# Shaping a minibinder against a MoaD family protein

The target is a MoaD family protein from Methanoplanus, or possibly one domain of it. Its binding site combines exposed hydrophobic side chains on β-strands with charged loops and the C-terminal tail.

Target sequence: MKVEFQAFARYKDVFGPGGEVSLPDGTTIKGALLIFAEEKKSRETLFDGDEIRDDVLIMLNRQRVDAESADGIIPEDGDKIIIYPPVSGG

Starting minibinder, 70 residues: SKIKLLEEMTLTPKEFEEFINKLKNEPGSEVEVFEIDDDAYVYSYIDSNGEGYTILVVEDGDKVRVEILQ

Computed backbone of the complex, before any changes:
Amino acid sequence: MKVEFQAFARYKDVFGPGGEVSLPDGTTIKGALLIFAEEKKSRETLFDGDEIRDDVLIMLNRQRVDAESADGIIPEDGDKIIIYPPVSGG
Amino acid sequence: SKIKLLEEMTLTPKEFEEFINKLKNEPGSEVEVFEIDDDAYVYSYIDSNGEGYTILVVEDGDKVRVEILQ
Repeated sequence: MKVEFQAFARYKDVFGPGGEVSLPDGTTIKGALLIFAEEKKSRETLFDGDEIRDDVLIMLNRQRVDAESADGIIPEDGDKIIIYPPVSGG
Repeated sequence: SKIKLLEEMTLTPKEFEEFINKLKNEPGSEVEVFEIDDDAYVYSYIDSNGEGYTILVVEDGDKVRVEILQ
């Protein structure tokens, strides 16, 4: 399947502007994020061990996905996966 | 720490404009907006105490869905 991947703010420095990505059929959102991070040799940007970091904002199209739900959701062909980091004030 | 949903609202466009303007008018606050998809935005809000909030905004016809996250 093909999905659109987009990264914003400091994630854009790691992943670039994003684009269309081919994924194995049945890949979950969590699996997709792992593929994206491993391709950039930067797993730690999104993961703490085997778990998505608690502070990663994840969108599937226009719906927010909780990190703990990401392994139970399989995107469809043409879906958008968006990641946004936390806003840090200081 | 897990992203916390502090508040969820469905607003008219006028109510949304008033909400955002109140944040922008707070002395010492910082507000920045990024379009993440058609009719979907992230507002980065830092309050006068330096606390950061992510405000997810999705426009749907005459309604604006807002989630305030920290």

All structures and binding effects described here are computed, not measured. Each variant makes substitutions in the parent, the best binder design so far.

## The target's tail and charged loops

G52A is predicted to strengthen binding. Binder Gly52 only grazes Val87 and Gly89 in the target's tail, whereas alanine rests against Val87, plausibly burying more nonpolar surface. Other contacts shift too: binder Ile36 trades target Met59 for Tyr84, while binder Phe34 and Ile46 loosen from target Tyr84 and Gly89, respectively. This variant becomes the parent.

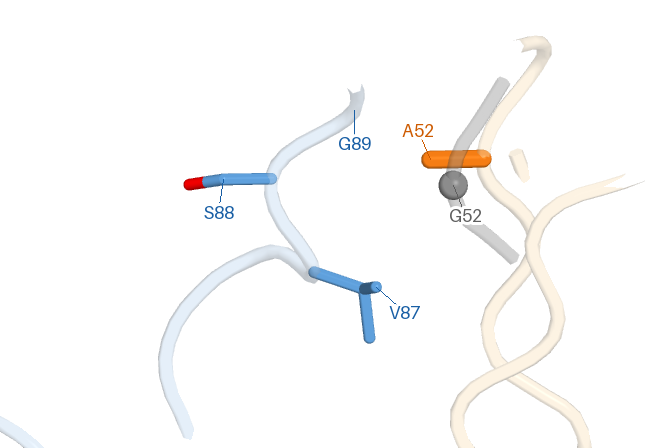
G52A beside target Val87, Ser88 and Gly89, with the old side chain gray, the new one orange and target residues blue. Throughout, dashed lines are the polar contacts of just the one model drawn; the description keeps to bonds found in a majority of the models.

D38E with N49K leaves predicted binding about the same, and neither is kept. Binder residue 38 hydrogen-bonds to target Arg62 through its backbone, which aspartate and glutamate share. Binder residue 49 makes no lasting contact in either form.

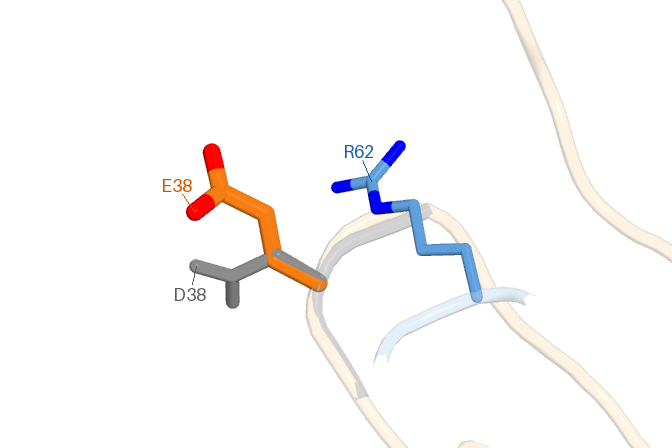
D38E beside target Arg62.

K2N with F34Y comes out behind in the prediction. Binder Lys2 lies against target Asp54 and forms a salt bridge with Glu68; asparagine gains a hydrogen bond to Asp54 but loses the bridge. Either aromatic ring at binder position 34 only skims target Tyr84. The lost charge may matter, but the two effects cannot be separated.

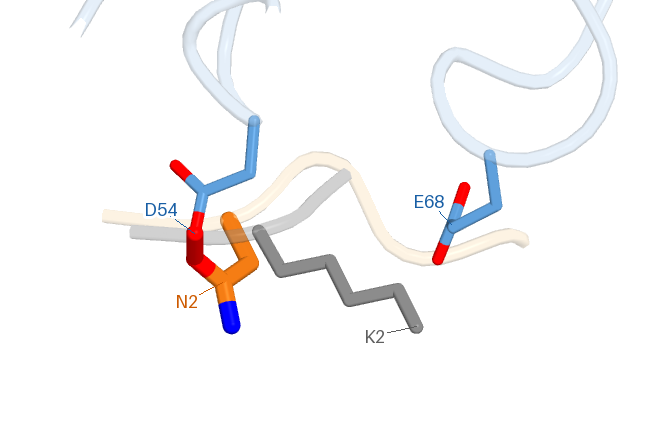
K2N near target Asp54 and Glu68.

K2L with Y53L is predicted to weaken binding greatly. Binder Leu2 still meets target Asp54 but cannot pair with Glu68, and binder residue 53 remains marginal to target Val87. New contacts from binder Ala52 and Thr54 to the target's tail do not compensate. Removing a strand tyrosine might also disturb the binder's fold.

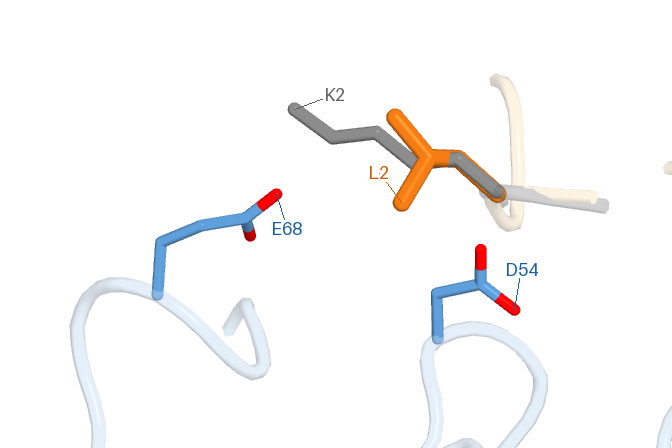
K2L near target Asp54 and Glu68.

## Around target Arg64 and Lys80

The variant with S1L and L56N is expected to be a much weaker binder. In the parent, Ser1 brushes target Asp54 and Asp55, while Leu56 nestles against target Met59 and Arg64. The variant cannot be placed reliably on the target. A polar amide may suit that nonpolar contact poorly, although S1L could contribute.

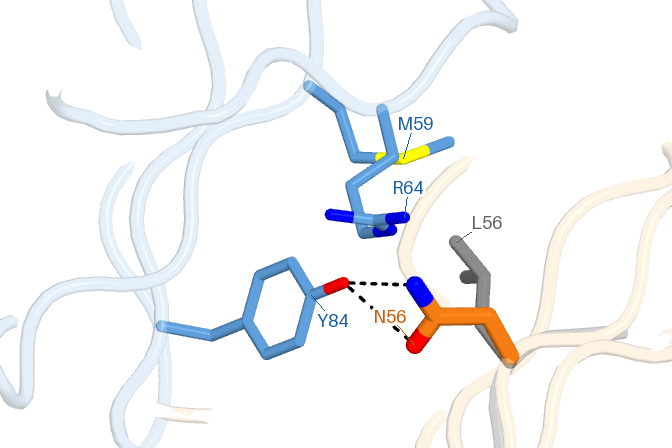
L56N with target Met59, Arg64 and Tyr84.

D37N is predicted to be very harmful. Binder Asp37 forms a salt bridge with target Lys80, whereas asparagine leaves Lys80 and only grazes Ile82. Contacts rearrange elsewhere, and binder Asp38 loses its backbone hydrogen bond to target Arg62. Because aspartate and asparagine are nearly the same size, charge is the likely explanation.

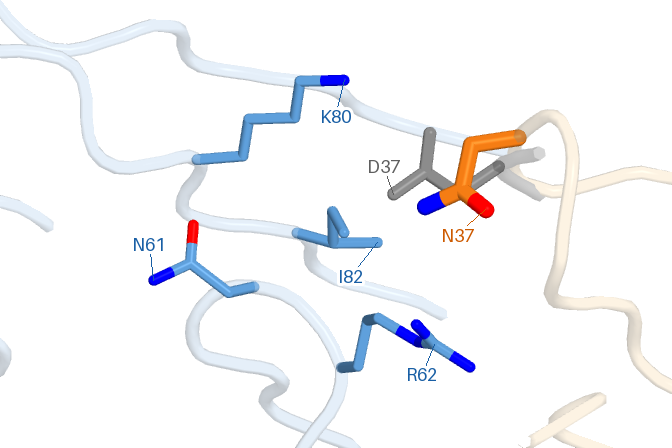
D37N among target Asn61, Arg62, Lys80 and Ile82.

With L69R, the modelled interaction gets much weaker. Binder Leu69 lies along target Arg64, whose side chain has a hydrocarbon stem as well as a charged tip. A second arginine could repel it, but the variant's placement is too uncertain to show this.

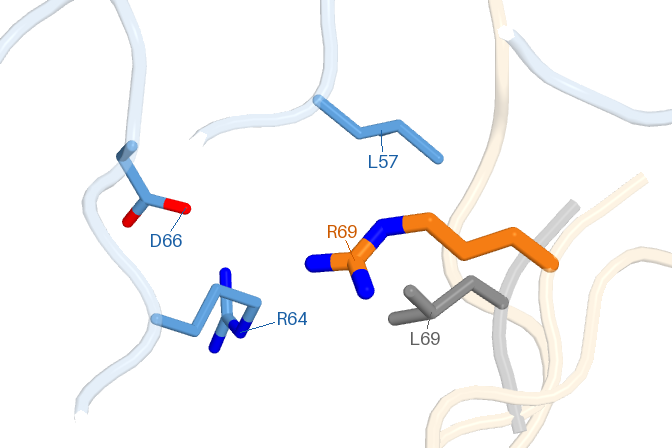
L69R with target Leu57, Arg64 and Asp66.

## The aromatic patch and the Asp54 loop of the target

I3L with F34T comes out ahead in the prediction, and both are carried forward. Binder Leu3 keeps the backbone hydrogen bond to target Asp54 and the packing against Asp55 and Leu57, but gives up Val56. Where binder Phe34 hardly reached target Tyr84, threonine hydrogen-bonds to it and contacts both its ring and Phe8. Binder Asp37 also gains target Ile82. Threonine may fit this patch better, though this pair alone cannot assign the credit.

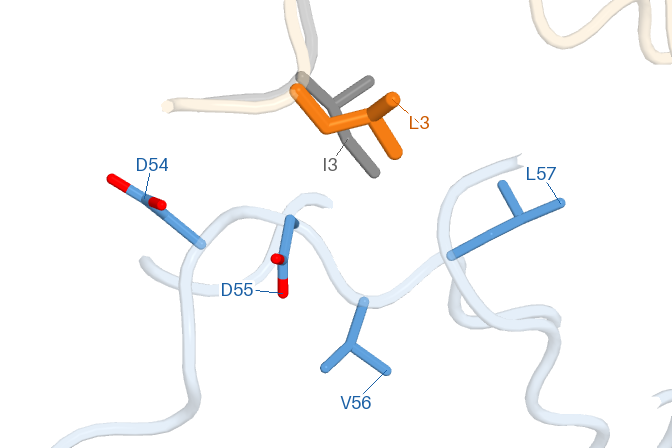
I3L along target Asp54, Asp55, Val56 and Leu57.

V42F with L69D is predicted to weaken binding sharply. The parent's Val42 touches target Tyr84 and its Leu69 touches target Arg64, but no dependable complex emerges for the variant. Phenylalanine may be too bulky, and aspartate may sacrifice nonpolar contact despite its complementary charge.

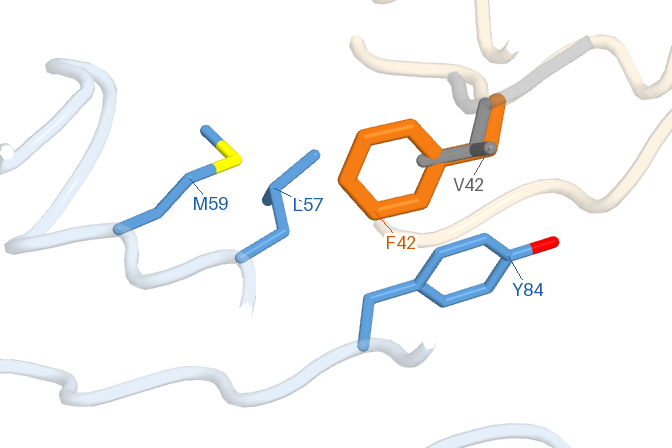
V42F with target Leu57, Met59 and Tyr84.

D38E alone is predicted to be harmless but brings no gain, so the parent stands. Again the hydrogen bond to target Arg62 survives, as expected of a contact made by the binder's backbone.

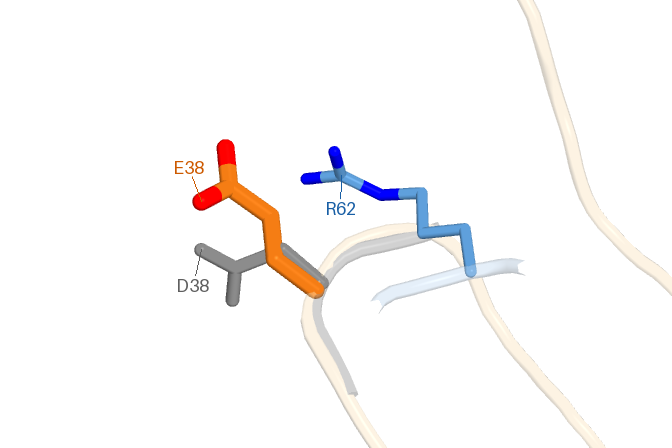
D38E next to target Arg62.

L3I with I36D falls far behind in the prediction. Binder Ile3 simply regains target Val56. Binder Ile36 sits among target Phe8, Ile82 and Tyr84; aspartate keeps Phe8 and hydrogen-bonds to Tyr84 but loses Ile82. Binder Asp37 also loses packing, and Asp38 its bond to target Arg62. A charge in this hydrophobic patch is probably costly, although it is not tested alone.

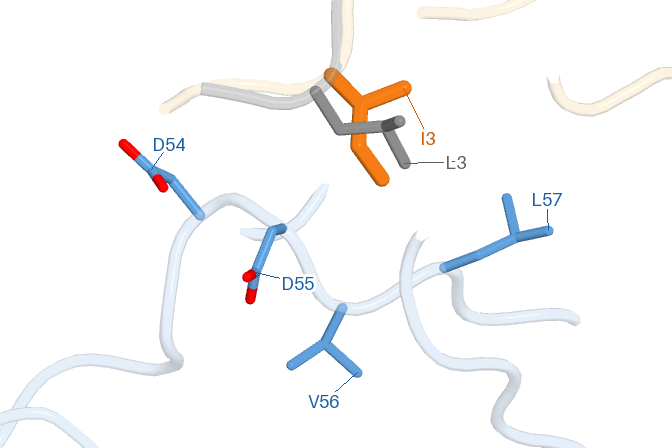
L3I along target Asp54, Asp55, Val56 and Leu57.

## The target's Arg62 loop and neighbouring strands

D39G with A40M is predicted to be helpful, and this variant becomes the parent. Neither original residue has a lasting target contact. Now binder Met40 lies against target Met59 and Arg62, while binder Gly39 just brushes that arginine. The backbone of binder Glu59 gains a hydrogen bond to target Arg62, and binder Asp37 loses target Ile82. Methionine may fill unused space, and glycine may ease the turn before it.

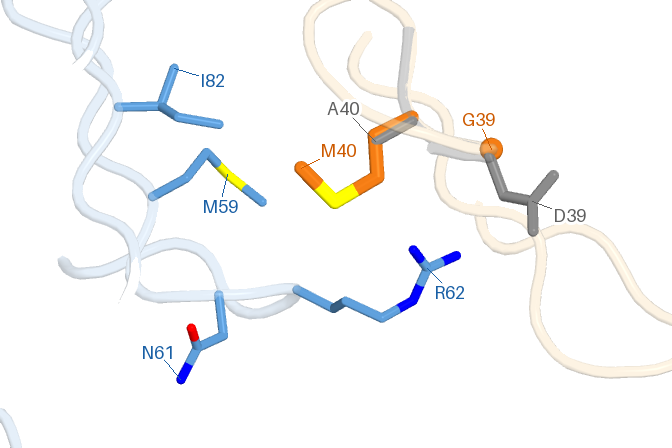
A40M and D39G near target Met59, Asn61, Arg62 and Ile82.

T34M comes out level in the prediction and is not kept. Methionine preserves the packing against target Phe8 and Tyr84 without threonine's hydrogen bond, suggesting that the bond is dispensable when the side chain fits.

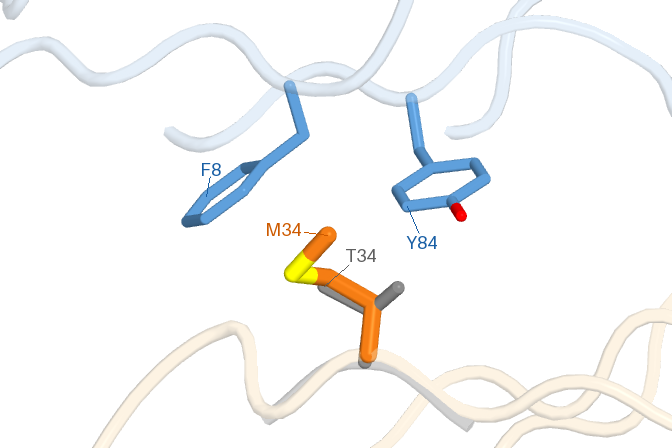
T34M beside target Phe8 and Tyr84.

With E67F, the modelled interaction gets weaker. Binder Glu67 forms a salt bridge with target Arg64, while phenylalanine finds no stable partner. Binder Arg65 also loses its hydrogen bond to the backbone of target Arg62. This position appears to need charge pairing more than hydrophobic bulk.

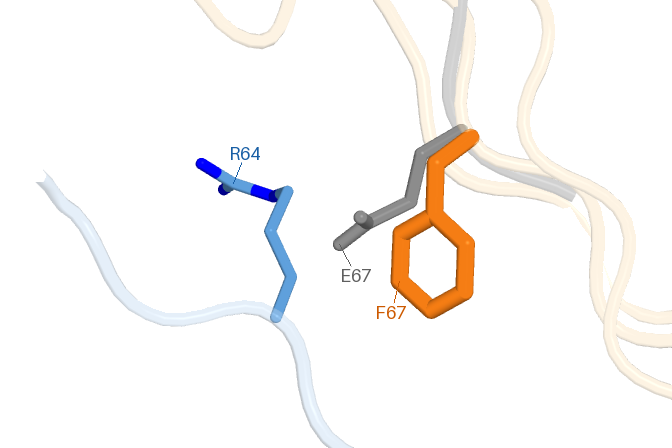
E67F near target Arg64.

E35D with I36M is predicted to be harmful. Binder residue 35 only grazes target Phe8 in either form. Binder Met36 keeps target Phe8 and Ile82 but loses Tyr84, which gains a hydrogen bond from binder Ser44. Branched isoleucine may fit the patch better, though E35D could share responsibility.

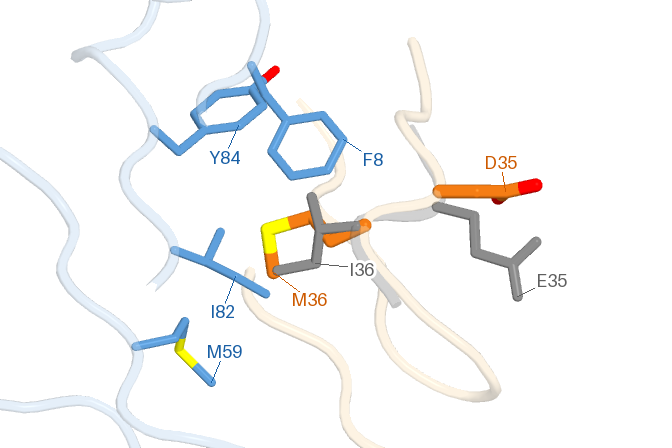
I36M and E35D among target Phe8, Met59, Ile82 and Tyr84.

The variant with D37N and I46Q is expected to be a weaker binder. Binder residue 37 exchanges its salt bridge with target Lys80 for a hydrogen bond to Gln6, and binder residue 46 loses its faint touch on the target's tail. A new backbone bond from binder Gly39 to target Arg62 does not make up the difference. As with D37N alone, the missing charge is a likely cause.

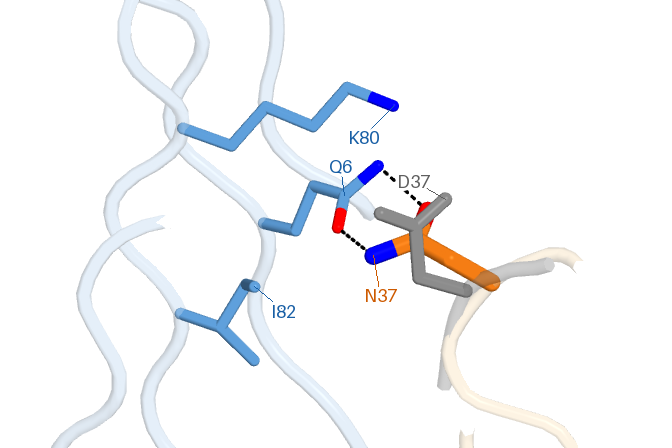
D37N near target Gln6, Lys80 and Ile82.

## The binder's N-terminus and sheet face

L3I with D38E is predicted to be harmless, with no advantage over the parent, which stays. Both positions keep their backbone hydrogen bonds, and binder Ile3 adds target Val56. Leucine and isoleucine thus seem interchangeable here, pointing indirectly to F34T for the earlier gain and I36D for the earlier loss.

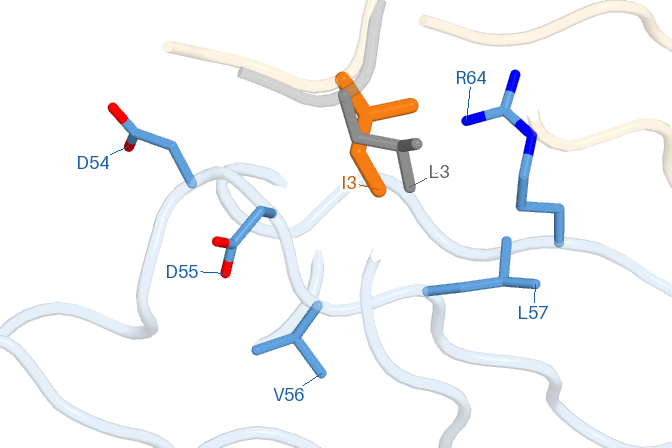
L3I with target Asp54, Asp55, Val56, Leu57 and Arg64.

With V42I and L69I, the modelled interaction stays about as strong, and neither is adopted. Binder Ile42 still meets target Tyr84, and binder Ile69 still meets target Arg64. Both positions apparently tolerate modest changes that remain aliphatic.

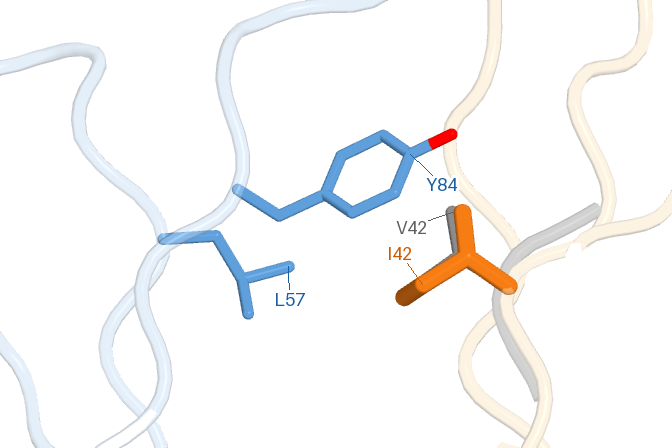
V42I beside target Leu57 and Tyr84.

## The whole interface

The best design carries I3L, F34T, D39G, A40M and G52A. It is expected to be a much stronger binder than the starting design, and its interface is modelled with confidence.

Final sequence: SKLKLLEEMTLTPKEFEEFINKLKNEPGSEVEVTEIDDGMYVYSYIDSNGEAYTILVVEDGDKVRVEILQ

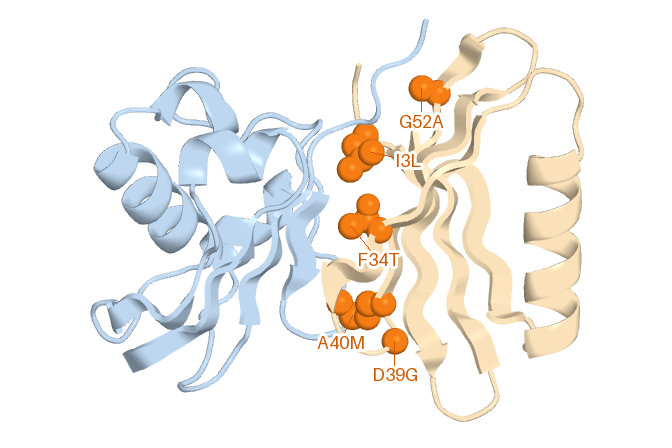
The final complex, with the target pale blue, the binder pale orange and side chains that differ from the start as orange spheres.

The predictions favor a largely nonpolar binder sheet. Isoleucine at 36, threonine or methionine at 34, and valine or isoleucine at 42 cover the target's patch of Phe8, Ile82 and Tyr84. Binder Met40, introduced with Gly39, joins Leu56, Val58 and leucine or isoleucine at 69 over target Met59, Arg62 and Arg64. Binder Ala52 meets target Val87.

Around this surface, they favor binder Asp37 opposite target Lys80 and binder Glu67 opposite target Arg64. Binder positions 3 and 38 hydrogen-bond through their backbones and accept similar side chains. Binder Lys2 may be worth keeping, although it is never changed alone and its salt bridge is absent from the final model.

The predictions argue against removing the binder's negative charges at 37 and 67 or placing arginine at 69. Less directly, paired substitutions caution against aspartate at 69, aspartate or methionine at 36, asparagine at 56 and an aromatic ring at 42.